Editing a nanobody against ribosome hibernation promoting factor

The target was ribosome hibernation promoting factor from Thermodesulfobacteriota.

Target sequence: MMDFNFTFKGLDTSEAIKQYAEKKISKFEKYFEGPVNVQIVFRREKFREIVEIILKGDGEVLVAKEETSDIYEAIDLAYETLEKQVKKLKEKRKEFRKGKTVEISEEASSPNYEIKKIEVNHLSTTEAIKWLQKNHKESFLIFYNTDYDKLCVAYIKDDKPVVLVPEFA

Starting nanobody, numbered sequentially along the chain: QVQLQESGGGLVQPGGSLRLSCAASGSTSSIHHMGWYRQVPGKERELVATINIHDLTGFADSARGRFTISRGNAKNTVYLQMNNLKPEDTAVYYCWSATSTTKPIETWGQGTQVTVSS

The predicted pose of the binder on its target:
């Protein structure tokens, strides 16, 4: 069961666009066992047509953000991006069920550093701060900040929460 | 190159209506977006309404519910129907377009004056 939430920013709502996106994204339902929450944001900035799709289900979060000058093209590209992510999840589950080790992170035998792969949750600034305050043992949190639409880092310094919002120079 | 020609501006009383037209000519085949901006002297141009080739429209809050935007049958002409005009709608109205290319090209018209006063 998929539960769709649509948001339109900078353009009027359109049932045609909702139906097109819903039909495309509903094809992913078969890859999930439990409920799936689907958040779709359509945004127009001048000539830029932007689509962001977030699928949350079975403890997974899948994200696509695409920008073109044509909203239908943006939806098609977002579908392709999500399809790649869904297929990776299917392969991970298949390998895990057979008892094969799915690559979590190949430990580098380097005396200088260790590489770890992490999963990133989508959180508002407030949600990230609440999580840190509940999980006092954690040094920091890397999350996709829905308030700033980018990866951010949250941590506590001198009993005060700090959120870093990266900017390119 | 794309050229945009506005028409339909003028003087109208508060509560009145005007219909602006914008005709695109030249290399129009790649135009994907058209719309209207307006400018009050001393302020920056602001969005009024946009429409793409799929007839998906967007409006500034100040225009929503009072203005409508549409395209002509040939798709090279857009219209802005302005109803229930207010003195704060007084401005120079510019037609705007953008192409659908890897590097979109914006084009602006010369503007048409709309004056709402008793």
């Amino acid at each position: 069961m998929m539960d769709f939430n649509f948001t339109f920013k900078g353009l009027d709502t359109s049932e045609a666009i909702k139906q097109y996106a819903e039909k495309k994204i509903s094809k992913f339902e078969k890859y999930f066992e439990g409920p799936v929450n689907v958040q779709i944001v359509f945004r127009r900035e001048k000539f830029r047509e932007i689509v962001e799709i977030i699928l949350k289900g079975d403890g997974e979060v899948l994200v696509a953000k695409e920008e073109t000058s044509d909203i239908y093209e943006a939806i098609d590209l977002a579908y392709e991006t999500l399809e790649k992510q869904v297929k990776k999840l299917k392969e991970k589950r298949k390998e895990f069920r057979k008892g094969k080790t799915v690559e979590i992170s190949e430990e580098a035998s380097s005396p200088n550093y260790e590489i770890k792969k992490i999963e990133v949750n989508h959180l508002s600034t407030t949600e990230a701060i609440k999580w840190l305050q509940k999980n006092h043992k954690e040094s920091f949190l890397i999350f996709y900040n829905t308030d700033y639409d980018k990866l951010c880092v949250a941590y506590i310094k001198d009993d005060k929460p700090v959120v870093l919002v990266p900017e390119f120079a | 190159q794309v050229q945009l020609q506005e028409s339909g501006g003028g003087l109208v009383q508060p509560g009145g209506s005007l219909r602006l037209s914008c005709a695109a000519s030249g290399s129009t085949s790649s135009i994907h977006h058209m719309g209207w901006y307006r400018q009050v002297p001393g302020k920056e141009r602001e969005l009024v309404a946009t429409i793409n080739i799929h007839d998906l429209t967007g409006f500034a809050d100040s225009a929503r519910g009072r203005f409508t935007i549409s395209r002509g049958n040939a798709k090279n002409t857009v219209y802005l129907q302005m109803n229930n005009l207010k003195p704060e709608d007084t401005a120079v109205y510019y037609c705007w377009s953008a192409t659908s290319t890897t590097k979109p090209i914006e084009t602006w018209g010369q503007g048409t004056q709309v004056t709402v006063s008793s």

Every structure and binding effect described here was computed rather than measured.

The first step applied H32R+T57V+P104N to the nanobody, and predicted affinity fell. Binder H32 had hydrogen-bonded to the backbone of target S69, T57 had bonded to target D12, and P104 had rested on target F47. The variant could not be placed reliably, and no single edit could be blamed. The starting sequence remained the working design.

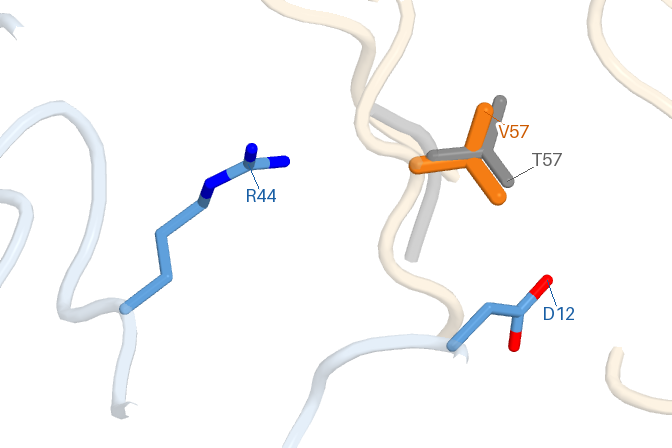
T57V near target D12 and R44, with the old side chain in gray, the new one in orange and target residues in blue. In every panel, a dashed line is a polar contact in that particular model; a bond that most other predictions lack is treated as absent in the text.

N52V, in CDR2, ranked far worse and was dropped. The asparagine had formed a hydrogen bond with target E49. No dependable pose emerged for the valine variant, but a branched, nonpolar side chain plausibly suited this charged patch poorly.

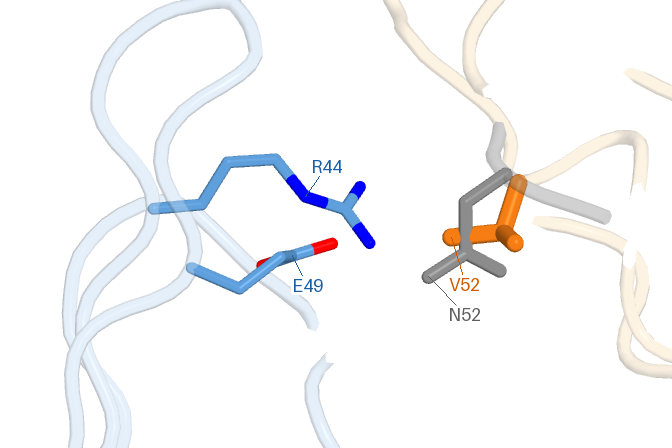
N52V overlaid on the earlier pose, with target R44 and E49.

H54A+F59R+A98V was predicted to be severely damaging and was discarded. Binder H54 had bonded to target D70 and lain against target Y72, while F59 had touched target D12 and A98 target F47. Alanine cannot supply histidine's ring or hydrogen bond, although with simultaneous edits and no trustworthy pose, the cause stayed open.

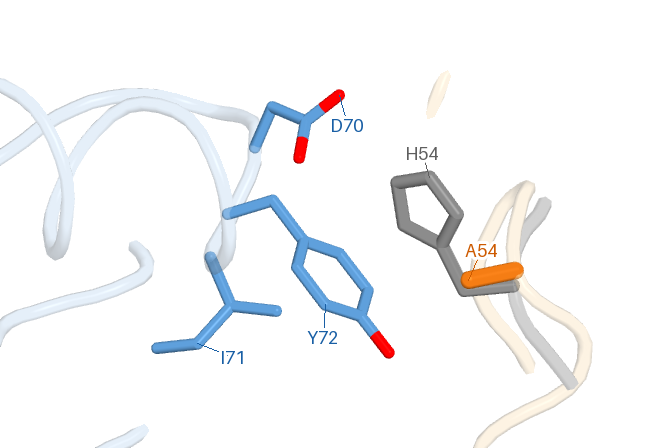
H54A overlaid on the earlier pose, with target D70, I71 and Y72.

With N52S, predicted affinity rose, and serine entered the working design. It gave up the bond to target E49 and only grazed that residue and target R44, while binder H32 gained a hydrogen bond to target D70. A smaller polar side chain may have let the neighboring loops settle more comfortably.

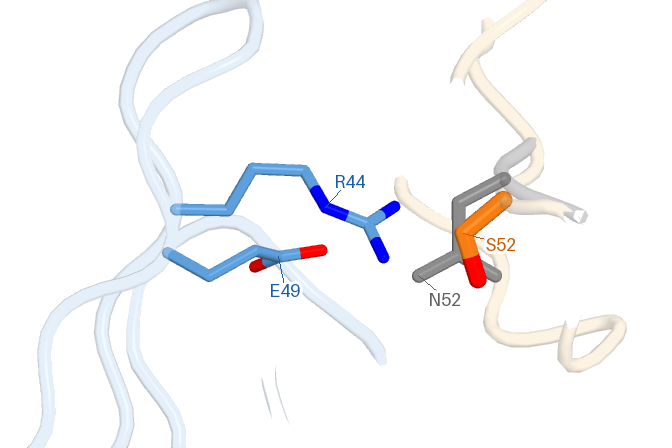
N52S beside target R44 and E49.

P104I, in CDR3, was computed to be unfavorable, so proline stayed. Both side chains lay against target F47, but the variant lost a hydrogen bond between binder S100 and target S69. Proline restricts the backbone, and it may have held the loop in a shape that isoleucine did not maintain.

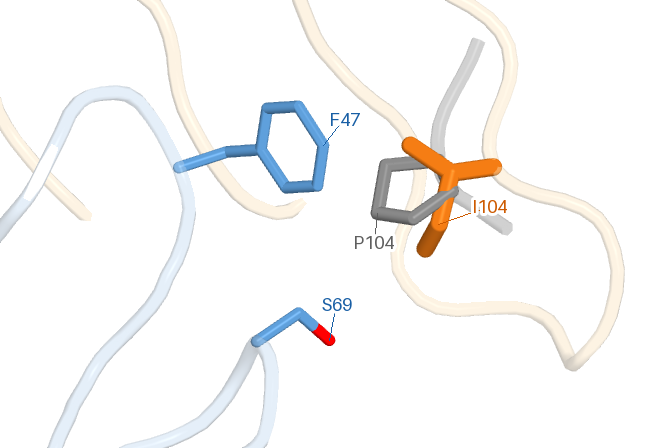
P104I with target F47 and S69.

T101V was predicted to be tolerated, ranking about the same, and was not carried forward. The threonine had only brushed target S69, and valine made no lasting contact. This CDR3 position probably lay too far toward the edge of the interface for the swap to matter.

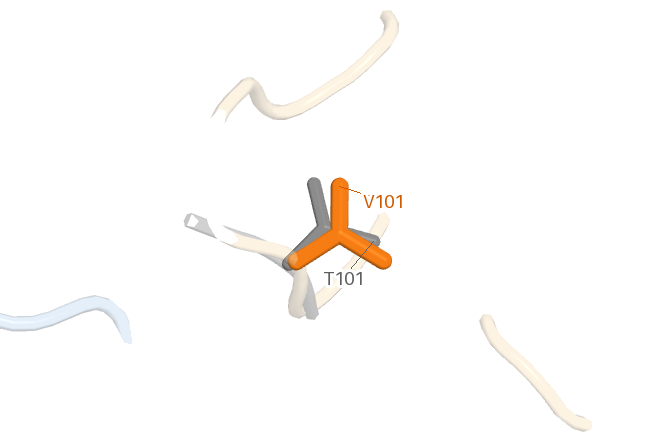
T101V, with the old binder overlaid on the new pose.

I53H+T57V+F59N improved the modelled interface, and all three CDR2 edits joined the working design. Binder H53 lay against target D70 and hydrogen-bonded to it, where isoleucine had made no stable contact. Binder V57 lost threonine's side-chain bond to target D12 but kept the bond between their backbones, and N59 replaced phenylalanine's packing on D12 with a hydrogen bond. Other contacts shifted too: binder H32 traded its bond to target D70 for one to S69, and binder L56 left target I71. This step alone could not assign the credit.

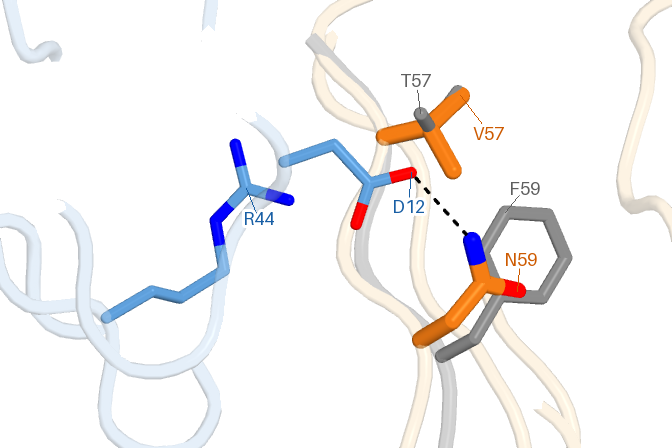
T57V and F59N near target D12 and R44.

S100N ranked worse and was set aside. Where serine had by now only skimmed target S69, asparagine pressed against it and formed a hydrogen bond. However, binder H32 lost its packing and a hydrogen bond at that same residue. The new contact apparently displaced more useful ones.

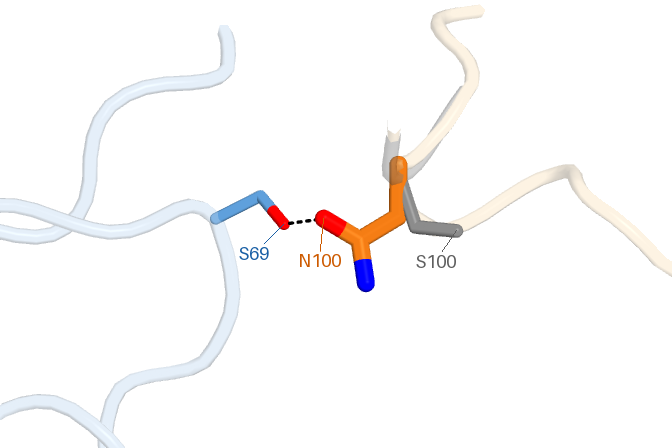
S100N next to target S69.

After H33Y, in CDR1, predicted affinity fell sharply, and histidine was retained. Tyrosine kept the packing against target R44, F47, E49 and S69 and the bond to E49. It also bonded to the S69 backbone, while binder H32 lost its own bond there. The larger ring may have disturbed its neighbor, but the contacts did not explain so large a loss.

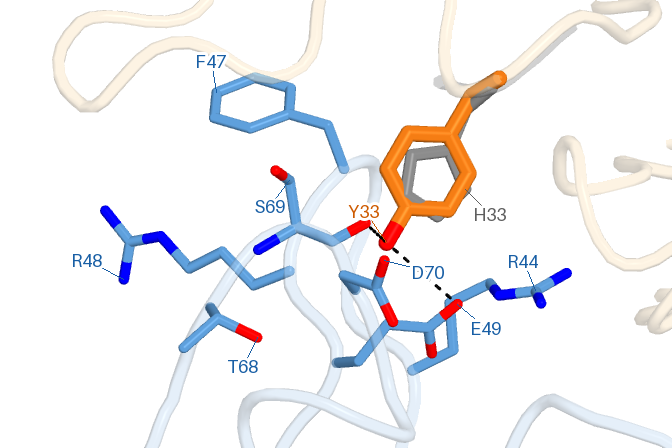
H33Y among target R44, F47, R48, E49, T68, S69 and D70.

The reversion N59F made the modelled interface deteriorate, so asparagine stayed. Its hydrogen bond to target D12 disappeared, and phenylalanine made only glancing contact with target G10 and D12, although binder V57 now leaned on D12. This isolated one part of the earlier triple edit and suggested that a polar side chain suited this acidic loop better than an aromatic ring.

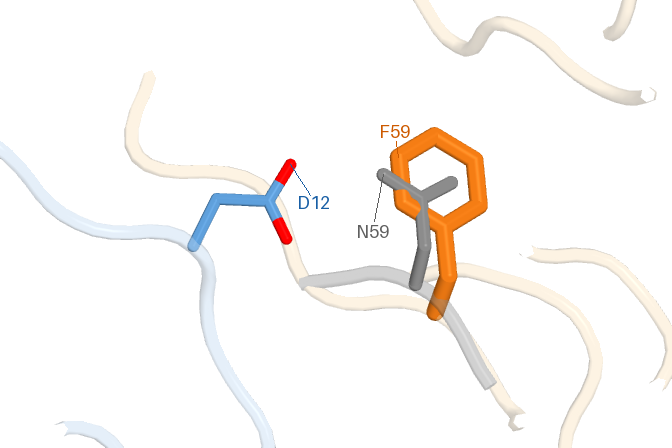
N59F beside target D12.

S52D+H53I was predicted to be advantageous, and both edits passed into the working design. Unlike the loosely engaged serine, binder D52 packed against target R44 and formed a salt bridge with it, despite lying near the like charge of target E49. Restoring isoleucine at 53 gave up the bond and most of the contact with target D70, and binder H32 lost a bond to target S69. The salt bridge was a plausible source of the gain, but removing the histidine could also have contributed.

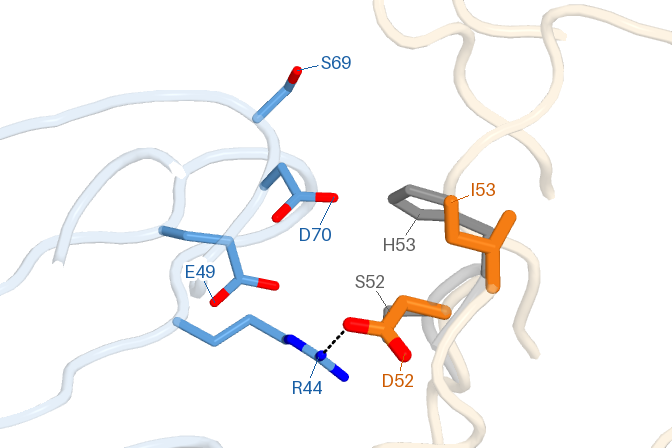
S52D and H53I with target R44, E49, S69 and D70.

G58V was computed to be highly unfavorable and was not kept. The glycine had sat just within reach of target G10, L11, D12 and R44, and the variant had no reliable placement. There may have been no room for a branched side chain, or the binder's backbone may have needed glycine's flexibility.

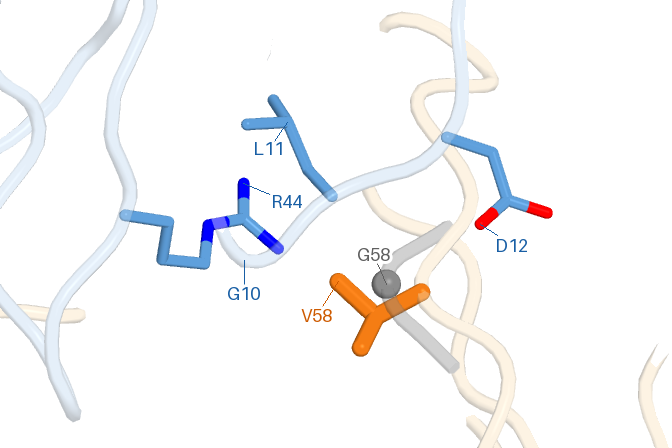
G58V near target G10, L11, D12 and R44.

Predicted affinity fell with H32K, leaving the working design unchanged. Lysine made a salt bridge with target D70, whereas histidine had packed against D70 and hydrogen-bonded to both it and the backbone of target S69. A charge pair on a flexible side chain seemed a poor exchange for a compact ring that engaged both residues.

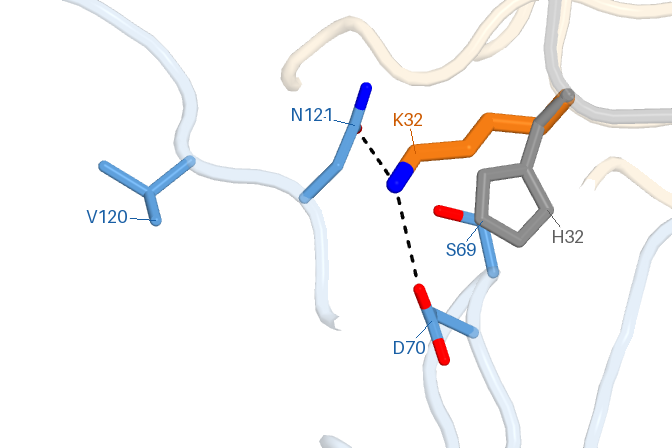
H32K, with the old binder overlaid on the new pose, and target S69, D70, V120 and N121.

L56W ranked better and became part of the working design. Leucine's packing had been limited to target I17, whereas tryptophan reached target F8, L11, I17, F42, E49 and I71. It kept the bond from its own backbone to target R44 and added one to the backbone of target D12. Nearby, binder N59 exchanged its bonds to D12 for a backbone pairing with target G10, and binder D52 lost its packing on R44. The broad indole ring probably filled a largely hydrophobic pocket that leucine had only partly occupied.

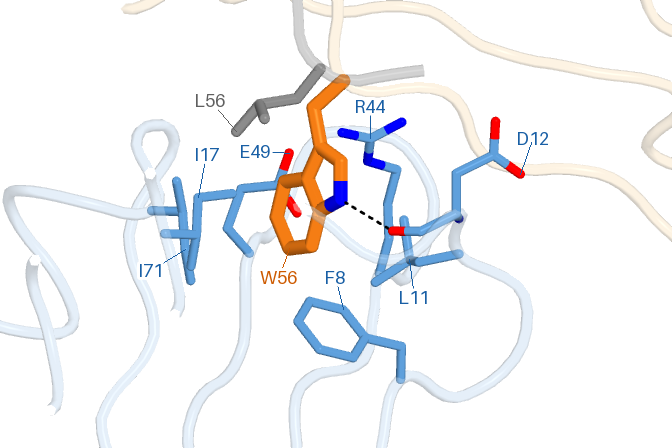
L56W among target F8, L11, D12, I17, R44, E49 and I71.

With W56M, the modelled interface deteriorated, and tryptophan was retained. Methionine preserved the backbone bond to target R44 but lay against only target I17 and I71. Binder N59 and R64 regained polar contacts with target D12, which apparently did not make up for the emptier pocket.

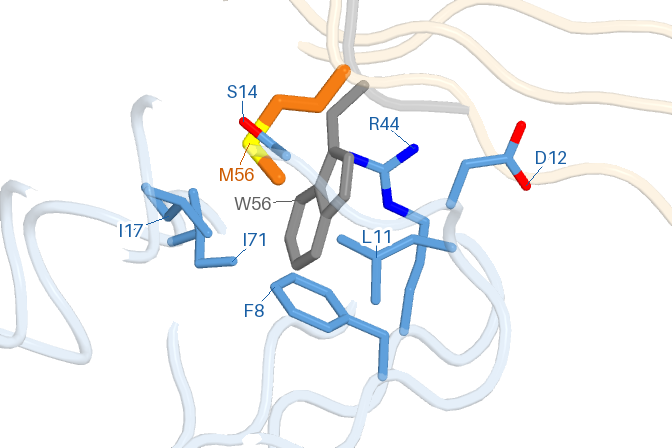
W56M with target F8, L11, D12, S14, I17, R44 and I71.

W56D+P104L ranked far worse and was rejected. It removed both the tryptophan from the target's pocket and the proline from target F47, and no credible pose resulted. Placing a carboxylate among hydrophobic residues and near target E49 was likely costly, though its effect could not be separated from that of P104L.

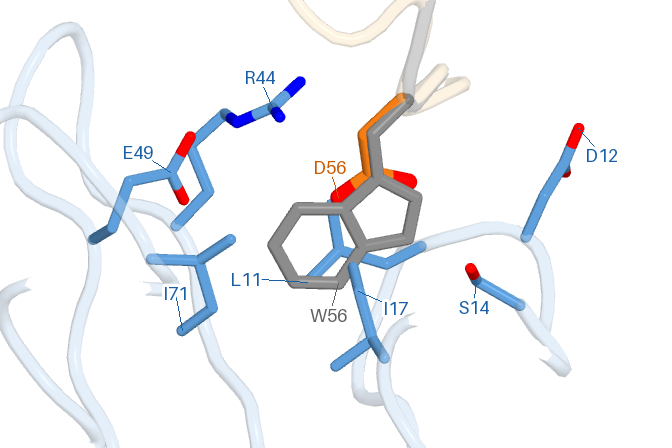
W56D overlaid on the earlier pose, with target L11, D12, S14, I17, R44, E49 and I71.

T50W+G58L+A98W was predicted to be heavily damaging, and the working design stood. Binder T50 had hydrogen-bonded to target R44, G58 had lain close to target G10, L11 and R44, and A98 had rested on target F47. Each edit put a bulky side chain in place of a small one, so crowding was a reasonable inference, but the pose was too uncertain to show where.

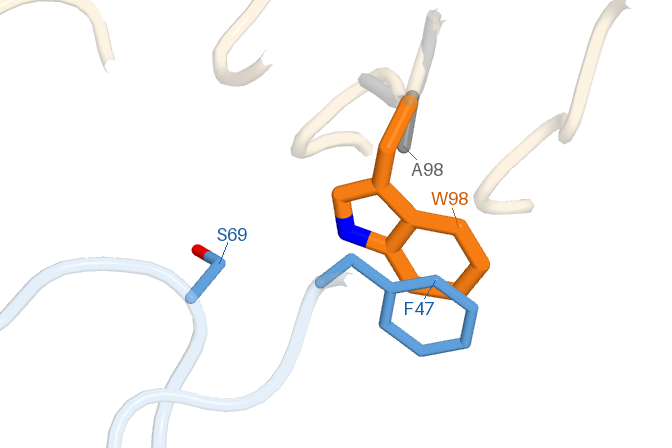
A98W overlaid on the earlier pose, with target F47 and S69.

I53H on its own made predicted affinity fall steeply, so isoleucine stayed. Histidine again packed against target D70 and bonded to it, where isoleucine had made only faint contact. Binder H32 gained a bond to target S69 but lost its bond to the S69 backbone and its whole hold on D70. The histidines appeared to compete for the same aspartate. The earlier gain that included I53H may therefore have come from its companion edits, or depended on the different residues then at 52 and 56.

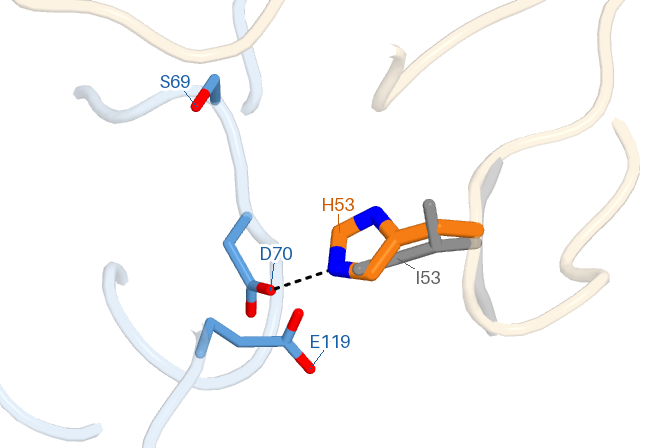
I53H, with the old binder overlaid on the new pose, and target S69, D70 and E119.

The best design overall was the one reached with L56W. It differed from the starting nanobody by N52D+L56W+T57V+F59N, ranked far better, and had a confidently modelled interface.

Final sequence: QVQLQESGGGLVQPGGSLRLSCAASGSTSSIHHMGWYRQVPGKERELVATIDIHDWVGNADSARGRFTISRGNAKNTVYLQMNNLKPEDTAVYYCWSATSTTKPIETWGQGTQVTVSS

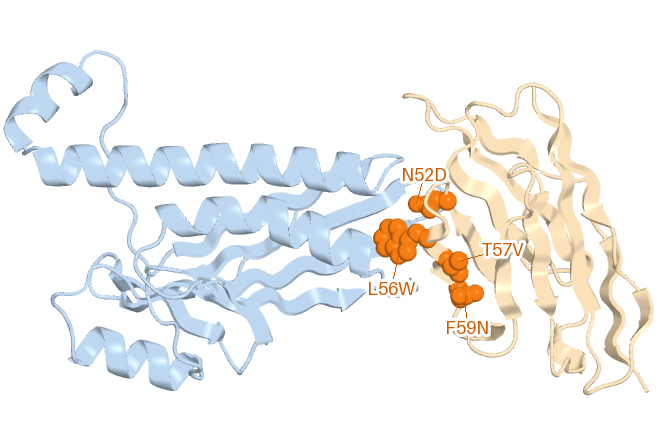
The whole final complex, with the target in pale blue, the binder in pale orange and side chains that differ from the start as orange spheres.

Against this target, the predictions favored a large aromatic side chain at binder position 56, where tryptophan covered target F8, L11, I17, F42 and I71. Beside target R44 and E49, they favored a small polar or acidic residue at 52, supported by binder T50. Along the target loop from G10 to D12, the best design used backbone hydrogen bonds from V57 and N59, with glycine between them.

Histidines at binder positions 32, 33 and 54 carried much of the polar interface with target E49, S69 and D70. In CDR3, W96, A98, P104 and E106 surrounded target F47, and E106 formed a salt bridge with target K46, although W96 and E106 were never varied.

The predictions disfavored valine at 52 or 58, tyrosine at 33, lysine at 32, a smaller residue at 56 and the loss of proline at 104. They also disfavored single edits at 53 or 100 that made a new hydrogen bond at the expense of binder H32, so each added contact had to be weighed against what its neighbors gave up.